# Mutating a nanobody against a Kribbella DUF2188 protein

The starting design is a 126-residue nanobody that sits against a helix of a DUF2188 domain-containing protein from Kribbella. All structures and outcomes here are computed predictions, and none comes from an experiment.

Target sequence: MDARDVETFWDGAWMTRRVGCVEPFSRGGPRLKQICIGAEVARWAGVRHVIRNKDGTVEEINVYSPGPYPSRSPSHRLRPGDDRPS

Starting nanobody: EVQLVESGGGVVQPGGSLRLSCAASGFTFSDYIMHWVRQAPGKGPEWVSSIFYSGLLTLYADSVKGRFTISRDNSKNTLYLQMNSLRPEDTALYYCARTRFFTNAWDFNKIYFDYSSQGTLVTVSS

Backbone model:
């Protein structure tokens, strides 16, 4: 039952980790890449995906239900073209 | 009907290479995390590698890291495993499997597979 959130954040590069882990499980590339990775892991794990701005504030939280067949997409979706490489 | 059909197994000398394919049909391939699992004679299943929905995230067992490369082509509904620098201990039945949703996500040896192929034999012997 205990879910661990996934977060995508900036620390000199875009990174994605489990919130309870210091080390990211993915790093590098454009923000969109790390957001997609985080969303995929959070969807698979049935946990929240917290997306942070470069300044560390939360921009978006996507909630995923655990189970064999989720009934809905998360309330916030990745938007194609929104995350151009800067 | 869901199908996963693998190919590319065979006999190869140590240090050799093989490329396995797993052709998927009967489901939306891009909605699934895909896995390679192997089972050596007399042993339990061993997770080898996983690739997430888009292919951007790949994960490997320590025993194969640097030698094996997992990939997928969502336009062809096909999963691949490139195996290089093969060793006798890589001898096993290799099968592909799929997962859509969380079960025991952070322990890949305990991942629930909702469908698995029958497997293709890889024999590494001199």
């Amino acid at each position: 039952m205990d879910a661990r959130d996934v977060e995508t954040f900036w620390d000199g590069a875009w990174m994605t980790r489990r919130v309870g882990c210091v080390e990211p499980f993915s790093r590098g590339g454009p923000r969109l890449k790390q957001i997609c990775i985080g969303a995929e892991v959070a969807r698979w794990a049935g946990v929240r995906h917290v997306i942070r701005n470069k300044d560390g504030t939360v921009e978006e939280i996507n909630v995923y239900s655990p189970g064999p067949y989720p009934s809905r997409s998360p309330s916030h979706r990745l938007r194609p073209g929104d995350d151009r490489p800067s | 009907e869901v199908q996963l059909v693998e190919s590319g197994g065979g006999v190869v000398q140590p240090g050799g290479s093989l490329r396995l394919s797993c052709a998927a049909s009967g489901f939306t391939f891009s909605d699934y995390i895909m896995h390679w699992v192997r089972q050596a004679p007399g042993k339990g299943p061993e997770w080898v590698s996983s690739i997430f929905y888009s292919g951007l995230l790949t994960l490997y067992a320590d025993s194969v890291k640097g030698r094996f490369t997992i990939s997928r082509d969502n336009s062809k509904n096909t999963l691949y495993l490139q195996m290089n620098s093969l060793r006798p201990e890589d001898t096993a039945l290799y099968y592909c499997a799929r997962t859509r949703f969380f079960t025991n996500a952070w322990d890949f040896n305990k991942i629930y597979f909702d469908y698995s192929s029958q497997g293709t034999l890889v024999t590494v012997s001199s």

Numbering runs sequentially along each chain, without an antibody scheme. Nanobody residues I33, F52, Y53, F102, A105 and F108 gather around target W44. Nearby, the nanobody's S54 hydrogen-bonds to target E40, and its D31 forms a salt bridge with target R43. Its L56 and L57 cover target I37, while its W106 lies against target R18, F25 and V41. All mutations are in the nanobody, each mutant being built on and compared with the best design so far.

## 1. A105→S/W106→F

A105 touches target W44 and A45, and W106 spans target R18, F25 and V41. The mutant scores below the start and is dropped. It has no reliable placement, so I can only suggest that phenylalanine covers the patch less well than the larger indole.

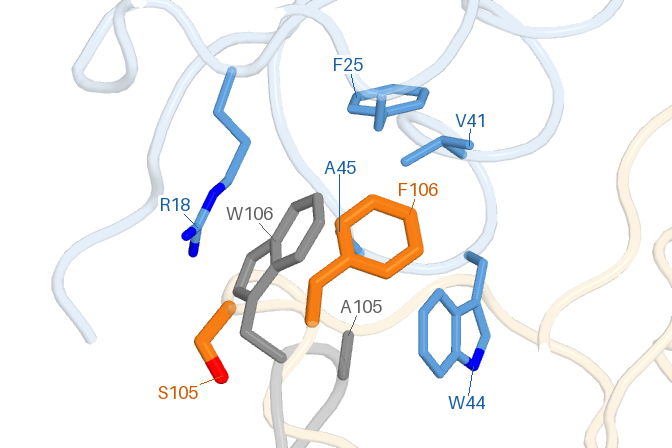
A105→S/W106→F overlaid on the earlier pose near target R18, F25, V41 and W44, with old side chains gray, new ones orange and target residues blue. Here and below, any dashes link polar atoms that lie close in one sampled model; the text counts only contacts that most of the models share.

## 2. F101→H/A105→S

F101 rests on target loop residues G67 and P68, and A105 on target W44 and A45. Computed binding goes up, making this the best design so far. The pose shifts, with H101 grazing target W44 and P68, and S105 just reaching W44. Such light contacts don't explain the gain, but serine's presence here makes W106→F the likelier problem in mutant 1.

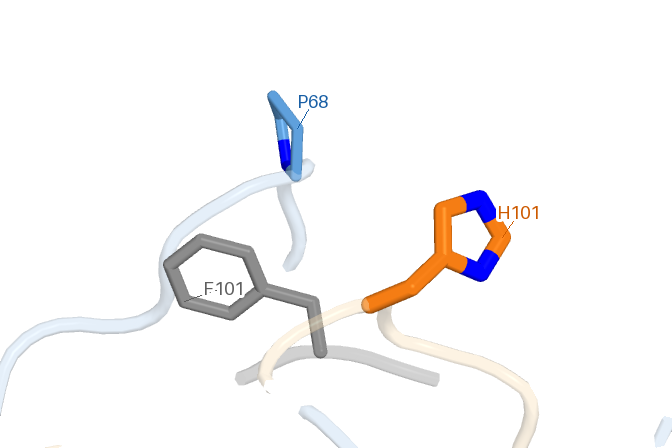
F101→H beside target P68, with the old nanobody overlaid on the new pose.

## 3. S54→R/N104→I

S54 hydrogen-bonds to target E40 through backbone and side chain. N104 bonds to target R18 and the D2 backbone, and touches target A45. This pair scores far below the best design so far, with no dependable pose. Isoleucine cannot make side-chain hydrogen bonds, and arginine may be too bulky for serine's place despite its complementary charge.

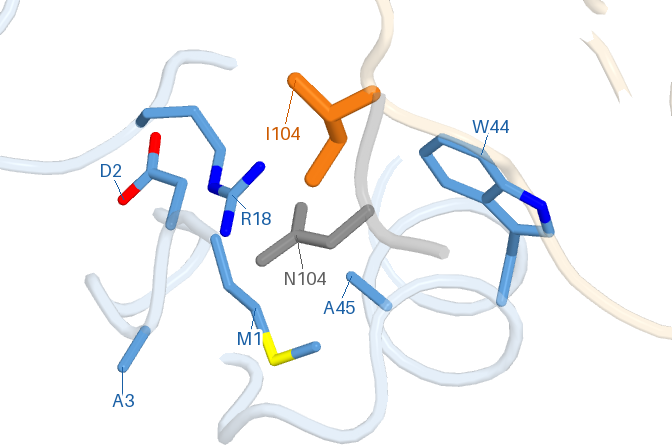
N104→I on the earlier pose, near target D2, R18 and A45.

## 4. L56→Y/T103→K

L56 leans on target I37, while T103 only brushes target W44. Computed binding drops sharply, and the placement becomes uncertain. Tyrosine may crowd the helix where leucine fits, though lysine's added charge could also matter.

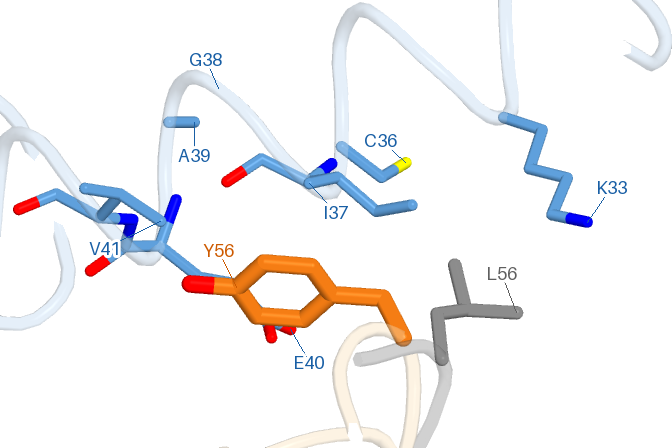
L56→Y on the earlier pose, beside target C36, I37 and E40.

## 5. D31→S/L56→Y

D31 now forms salt bridges with target R43 and R72, and L56 contacts target I37. The result scores far below the best design so far and lacks a trustworthy pose. Serine gives up the charge pairing. Tyrosine at 56 is also suspect after another large drop, but neither mutant tests it alone.

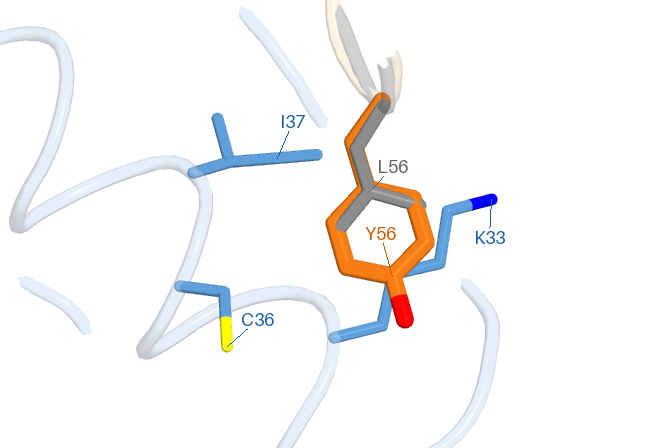
L56→Y on the earlier pose, with target K33, C36 and I37.

## 6. I33→V

I33 sits against target W44, and valine shortens it by one carbon. Computed binding rises greatly, and this becomes the best design so far. V33 still touches W44, while nanobody T99 gains a hydrogen bond to that tryptophan and nanobody R100 reaches target P70. The gain belongs to this lone mutation. Plausibly, the smaller side chain preserves hydrophobic contact while letting the neighboring loop settle closer.

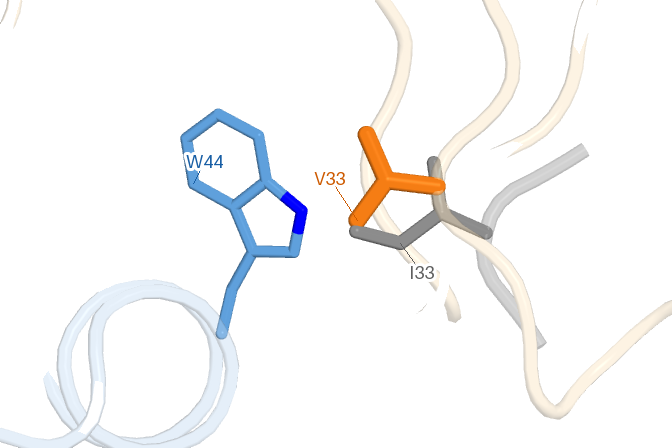
I33→V next to target W44.

## 7. F52→V/W106→Y

F52 covers target E40, V41 and W44, and W106 meets target R18 and V41. The mutant scores far below the best design so far and cannot be placed with confidence. Both mutations shrink large aromatic side chains, which probably leaves nonpolar target surface uncovered.

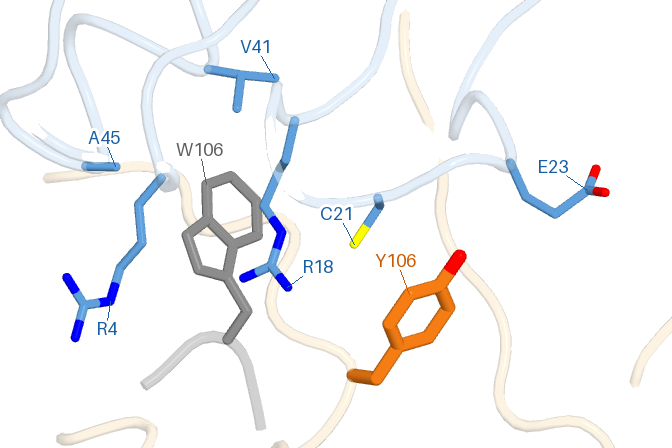
W106→Y on the earlier pose, near target R18, V41 and A45.

## 8. L57→N/H101→V

L57 lies against target F25 and I37, and H101 currently hydrogen-bonds to the backbone of target R43. Computed binding falls steeply, leaving no reliable structure to inspect. A polar amide likely suits that greasy patch poorly, and valine's side chain cannot replace histidine's hydrogen bond.

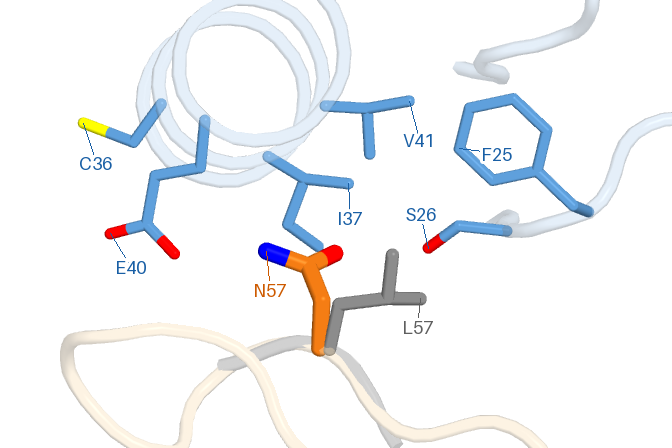
L57→N on the earlier pose, beside target F25 and I37.

## 9. F102→Y/Y112→E

F102 touches target W44 and shares a backbone-to-backbone hydrogen bond with it. Y112 has no consistent target contact. The mutant scores above the best design so far and replaces it. Y102 keeps the same interactions, E112 still has no regular partner, and nanobody H101 gains contact with target G67. A small loop adjustment may be responsible, but the contacts don't show which mutation helps.

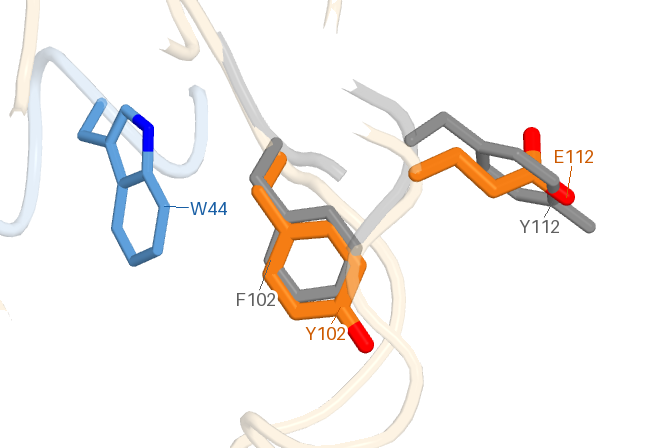
F102→Y/Y112→E, shown with target W44.

## 10. H35→W/T99→M

H35 and T99 both touch target W44, and T99 also hydrogen-bonds to it. Computed binding goes far down, and no convincing pose emerges. Both replacements are larger, and methionine lacks threonine's hydroxyl. Crowding around W44 is a reasonable guess, consistent with the benefit of trimming position 33.

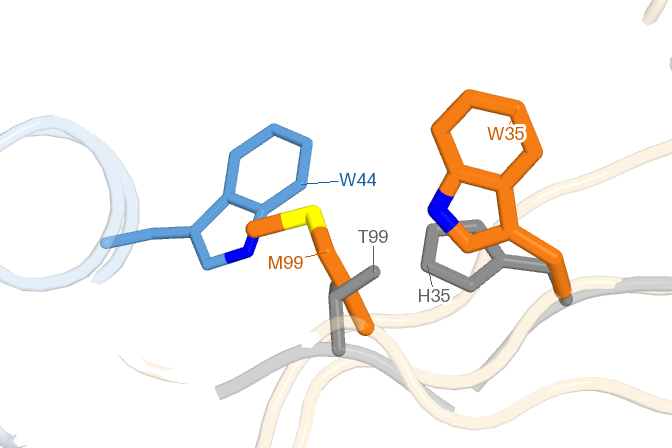
H35→W/T99→M on the earlier pose, around target W44.

## 11. F52→V/S54→G

F52 lies across target E40, V41 and W44, while S54 hydrogen-bonds to that same glutamate. The pair scores far below the best design so far, with its placement unresolved. Valine removes the ring, and glycine removes the hydroxyl while loosening the backbone, so either could undermine contact with the helix.

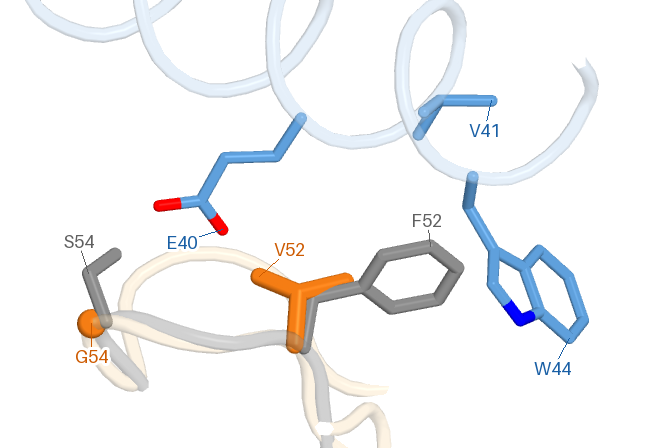
F52→V/S54→G on the earlier pose, against target E40, V41 and W44.

## 12. D31→N/L57→I

D31 pairs with target R43 and R72, and L57 bridges target F25 and I37. Computed binding goes down by a wide margin. In a shifted pose, N31 has only a hydrogen bond to target R43, and I57 keeps target I37 but loses F25. Nanobody Y53 trades its bond to target E40 for one to the W44 backbone, and nanobody H101 leaves target P68. Even at nearly constant size, lost charge or altered branching seems enough to unsettle the interface.

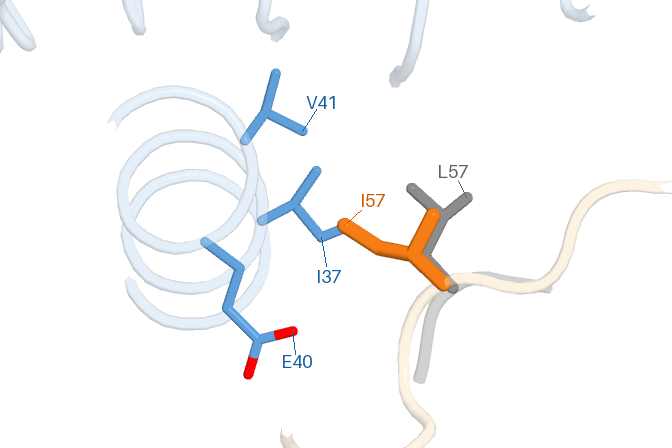
L57→I near target I37, E40 and V41, with the old nanobody overlaid on the new pose.

## 13. H101→Q

H101 now hydrogen-bonds to the target backbone at W44 and G67, and rests on target G67, P68 and P70. The mutant scores about level with the best design so far, so histidine stays. Q101 bonds to the backbone of target R43, S65 and G67, and touches target W44, P66 and P70. Glutamine can likewise donate and accept hydrogen bonds, which may let it build a comparable network.

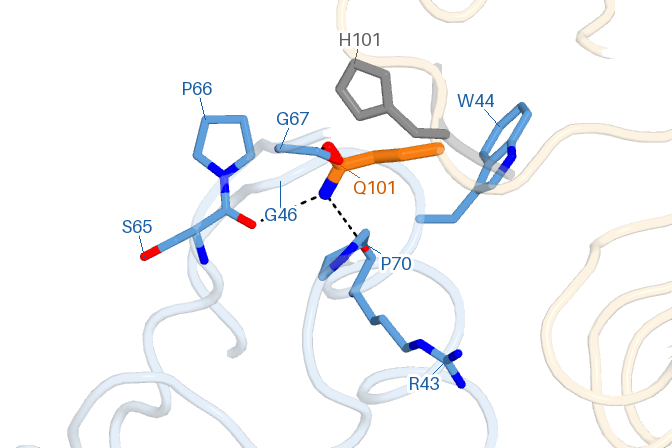
H101→Q among target R43, W44, S65, P66, G67 and P70.

## 14. V33→I/Y102→F

V33 and Y102 both contact target W44, with Y102 also bonded to it backbone to backbone. Restoring the starting residues sends computed binding far down. Both still touch W44, and F102 also reaches target M1 and A45, but the backbone bond disappears. Nanobody T99 loses its bond to target W44 and W106 leaves target R18, while nanobody N104 gains bonds to target D2 and R18. The T99 loss mirrors mutant 6, suggesting that isoleucine contributes.

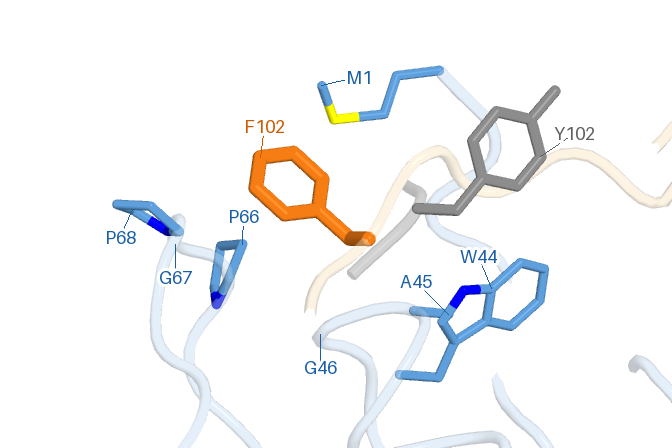
Y102→F with target M1, W44 and A45.

## 15. F52→R/Y102→W

F52 contacts target E40, V41 and W44, and Y102 flanks that tryptophan. This mutant scores far below the best design so far and has no credible pose. Arginine could pair with target E40, but would also bring charge against nonpolar side chains. The extra bulk at 102 may compound that.

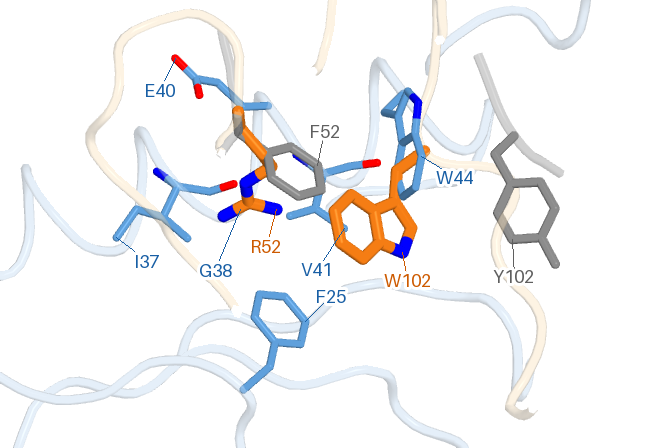
F52→R/Y102→W on the earlier pose, near target E40, V41 and W44.

## 16. L59→H/R100→S

L59 skims target F25, while R100 lies along target Y69 and P70. Computed binding falls a long way. H59 makes no lasting contact, and S100 only grazes target P68. Serine is probably too short to cover the target loop as arginine does, although position 59 may share the blame.

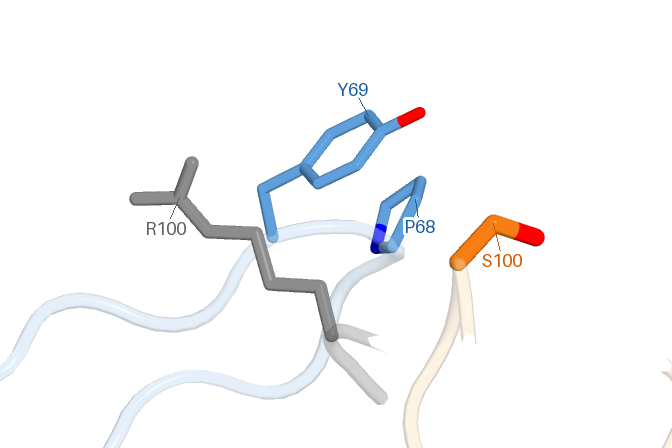
R100→S near target P68 and Y69, with the old nanobody overlaid on the new pose.

## 17. S30→N

S30 makes glancing contact with target R72. Computed binding is essentially unchanged, and serine is kept. N30 has no persistent target partner, suggesting that this edge position contributes little.

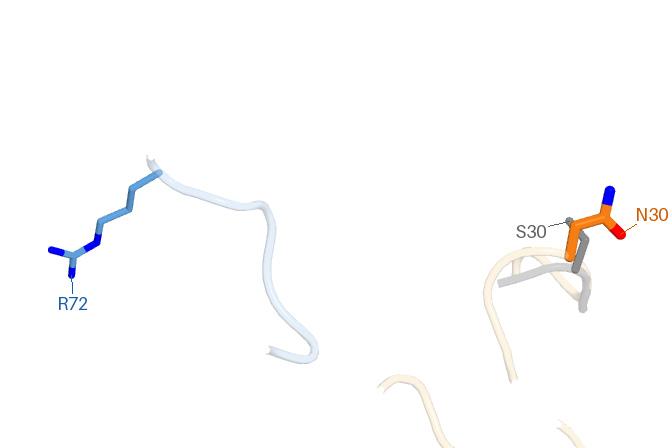
S30→N near target R72.

## 18. Y53→L/Y102→I

Y53 covers target E40, R43 and W44, with its backbone bonded to E40. Y102 touches target W44 and bonds to its backbone. The mutant scores far below the best design so far. The pose moves, leaving L53 against only target E40 and I102 without steady contact. Nanobody D31 loses its salt bridges and F52 leaves target E40, while nanobody W106 picks up target R4, V6 and R18. Branched side chains probably cannot replace the broad rings around target W44.

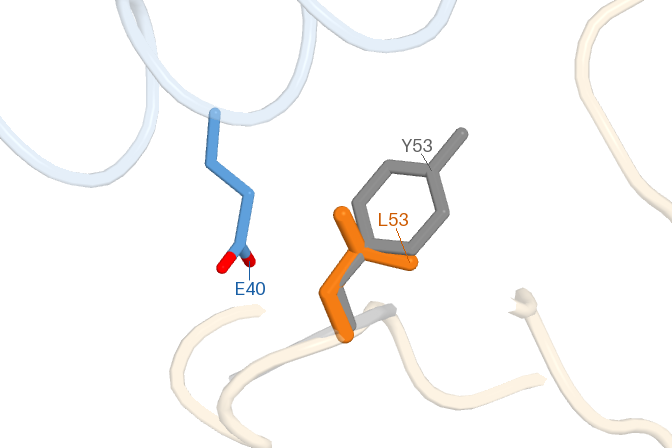
Y53→L beside target E40, with the old nanobody overlaid on the new pose.

## What the predictions favor

The overall best is mutant 9, which carries I33→V/F101→H/F102→Y/A105→S/Y112→E. It scores far above the start and has a confidently predicted interface.

Final nanobody: EVQLVESGGGVVQPGGSLRLSCAASGFTFSDYVMHWVRQAPGKGPEWVSSIFYSGLLTLYADSVKGRFTISRDNSKNTLYLQMNSLRPEDTALYYCARTRHYTNSWDFNKIEFDYSSQGTLVTVSS

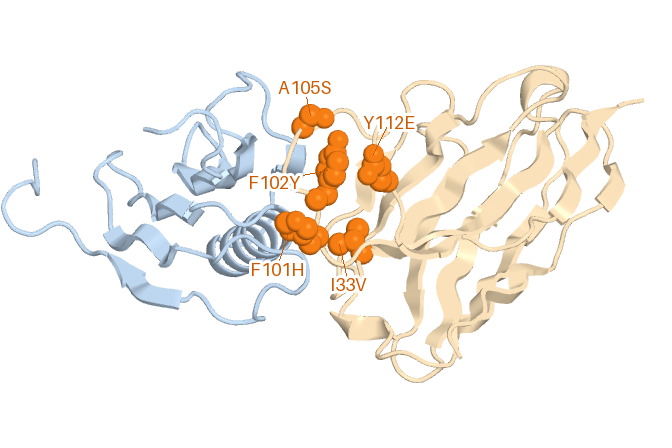
The whole final complex, with the target pale blue, the nanobody pale orange and side chains that differ from the start as orange spheres.

The predictions favor a close-fitting enclosure for target W44. Nanobody F52, Y53, Y102 and F108 supply aromatic surfaces, with V33, H35, T99 and I111 completing the lining. Valine over isoleucine at 33 is the only gain traced to a single mutation.

Around that center, they favor a negative charge at 31 for target R43 and R72, and a small hydrogen-bond donor at 54 for target E40. Leucines at 56 and 57 and tryptophan at 106 cover the target's hydrophobic F25, I37 and V41. The target loop from G67 to P70 appears to suit a long side chain at 100 and a polar one at 101, either histidine or glutamine.

Mutations to avoid, judging from pairs that lower computed binding, include shrinking the aromatics, adding bulk at 35, 56 or 99, neutralizing D31, and putting polar or charged groups at 52 or 57.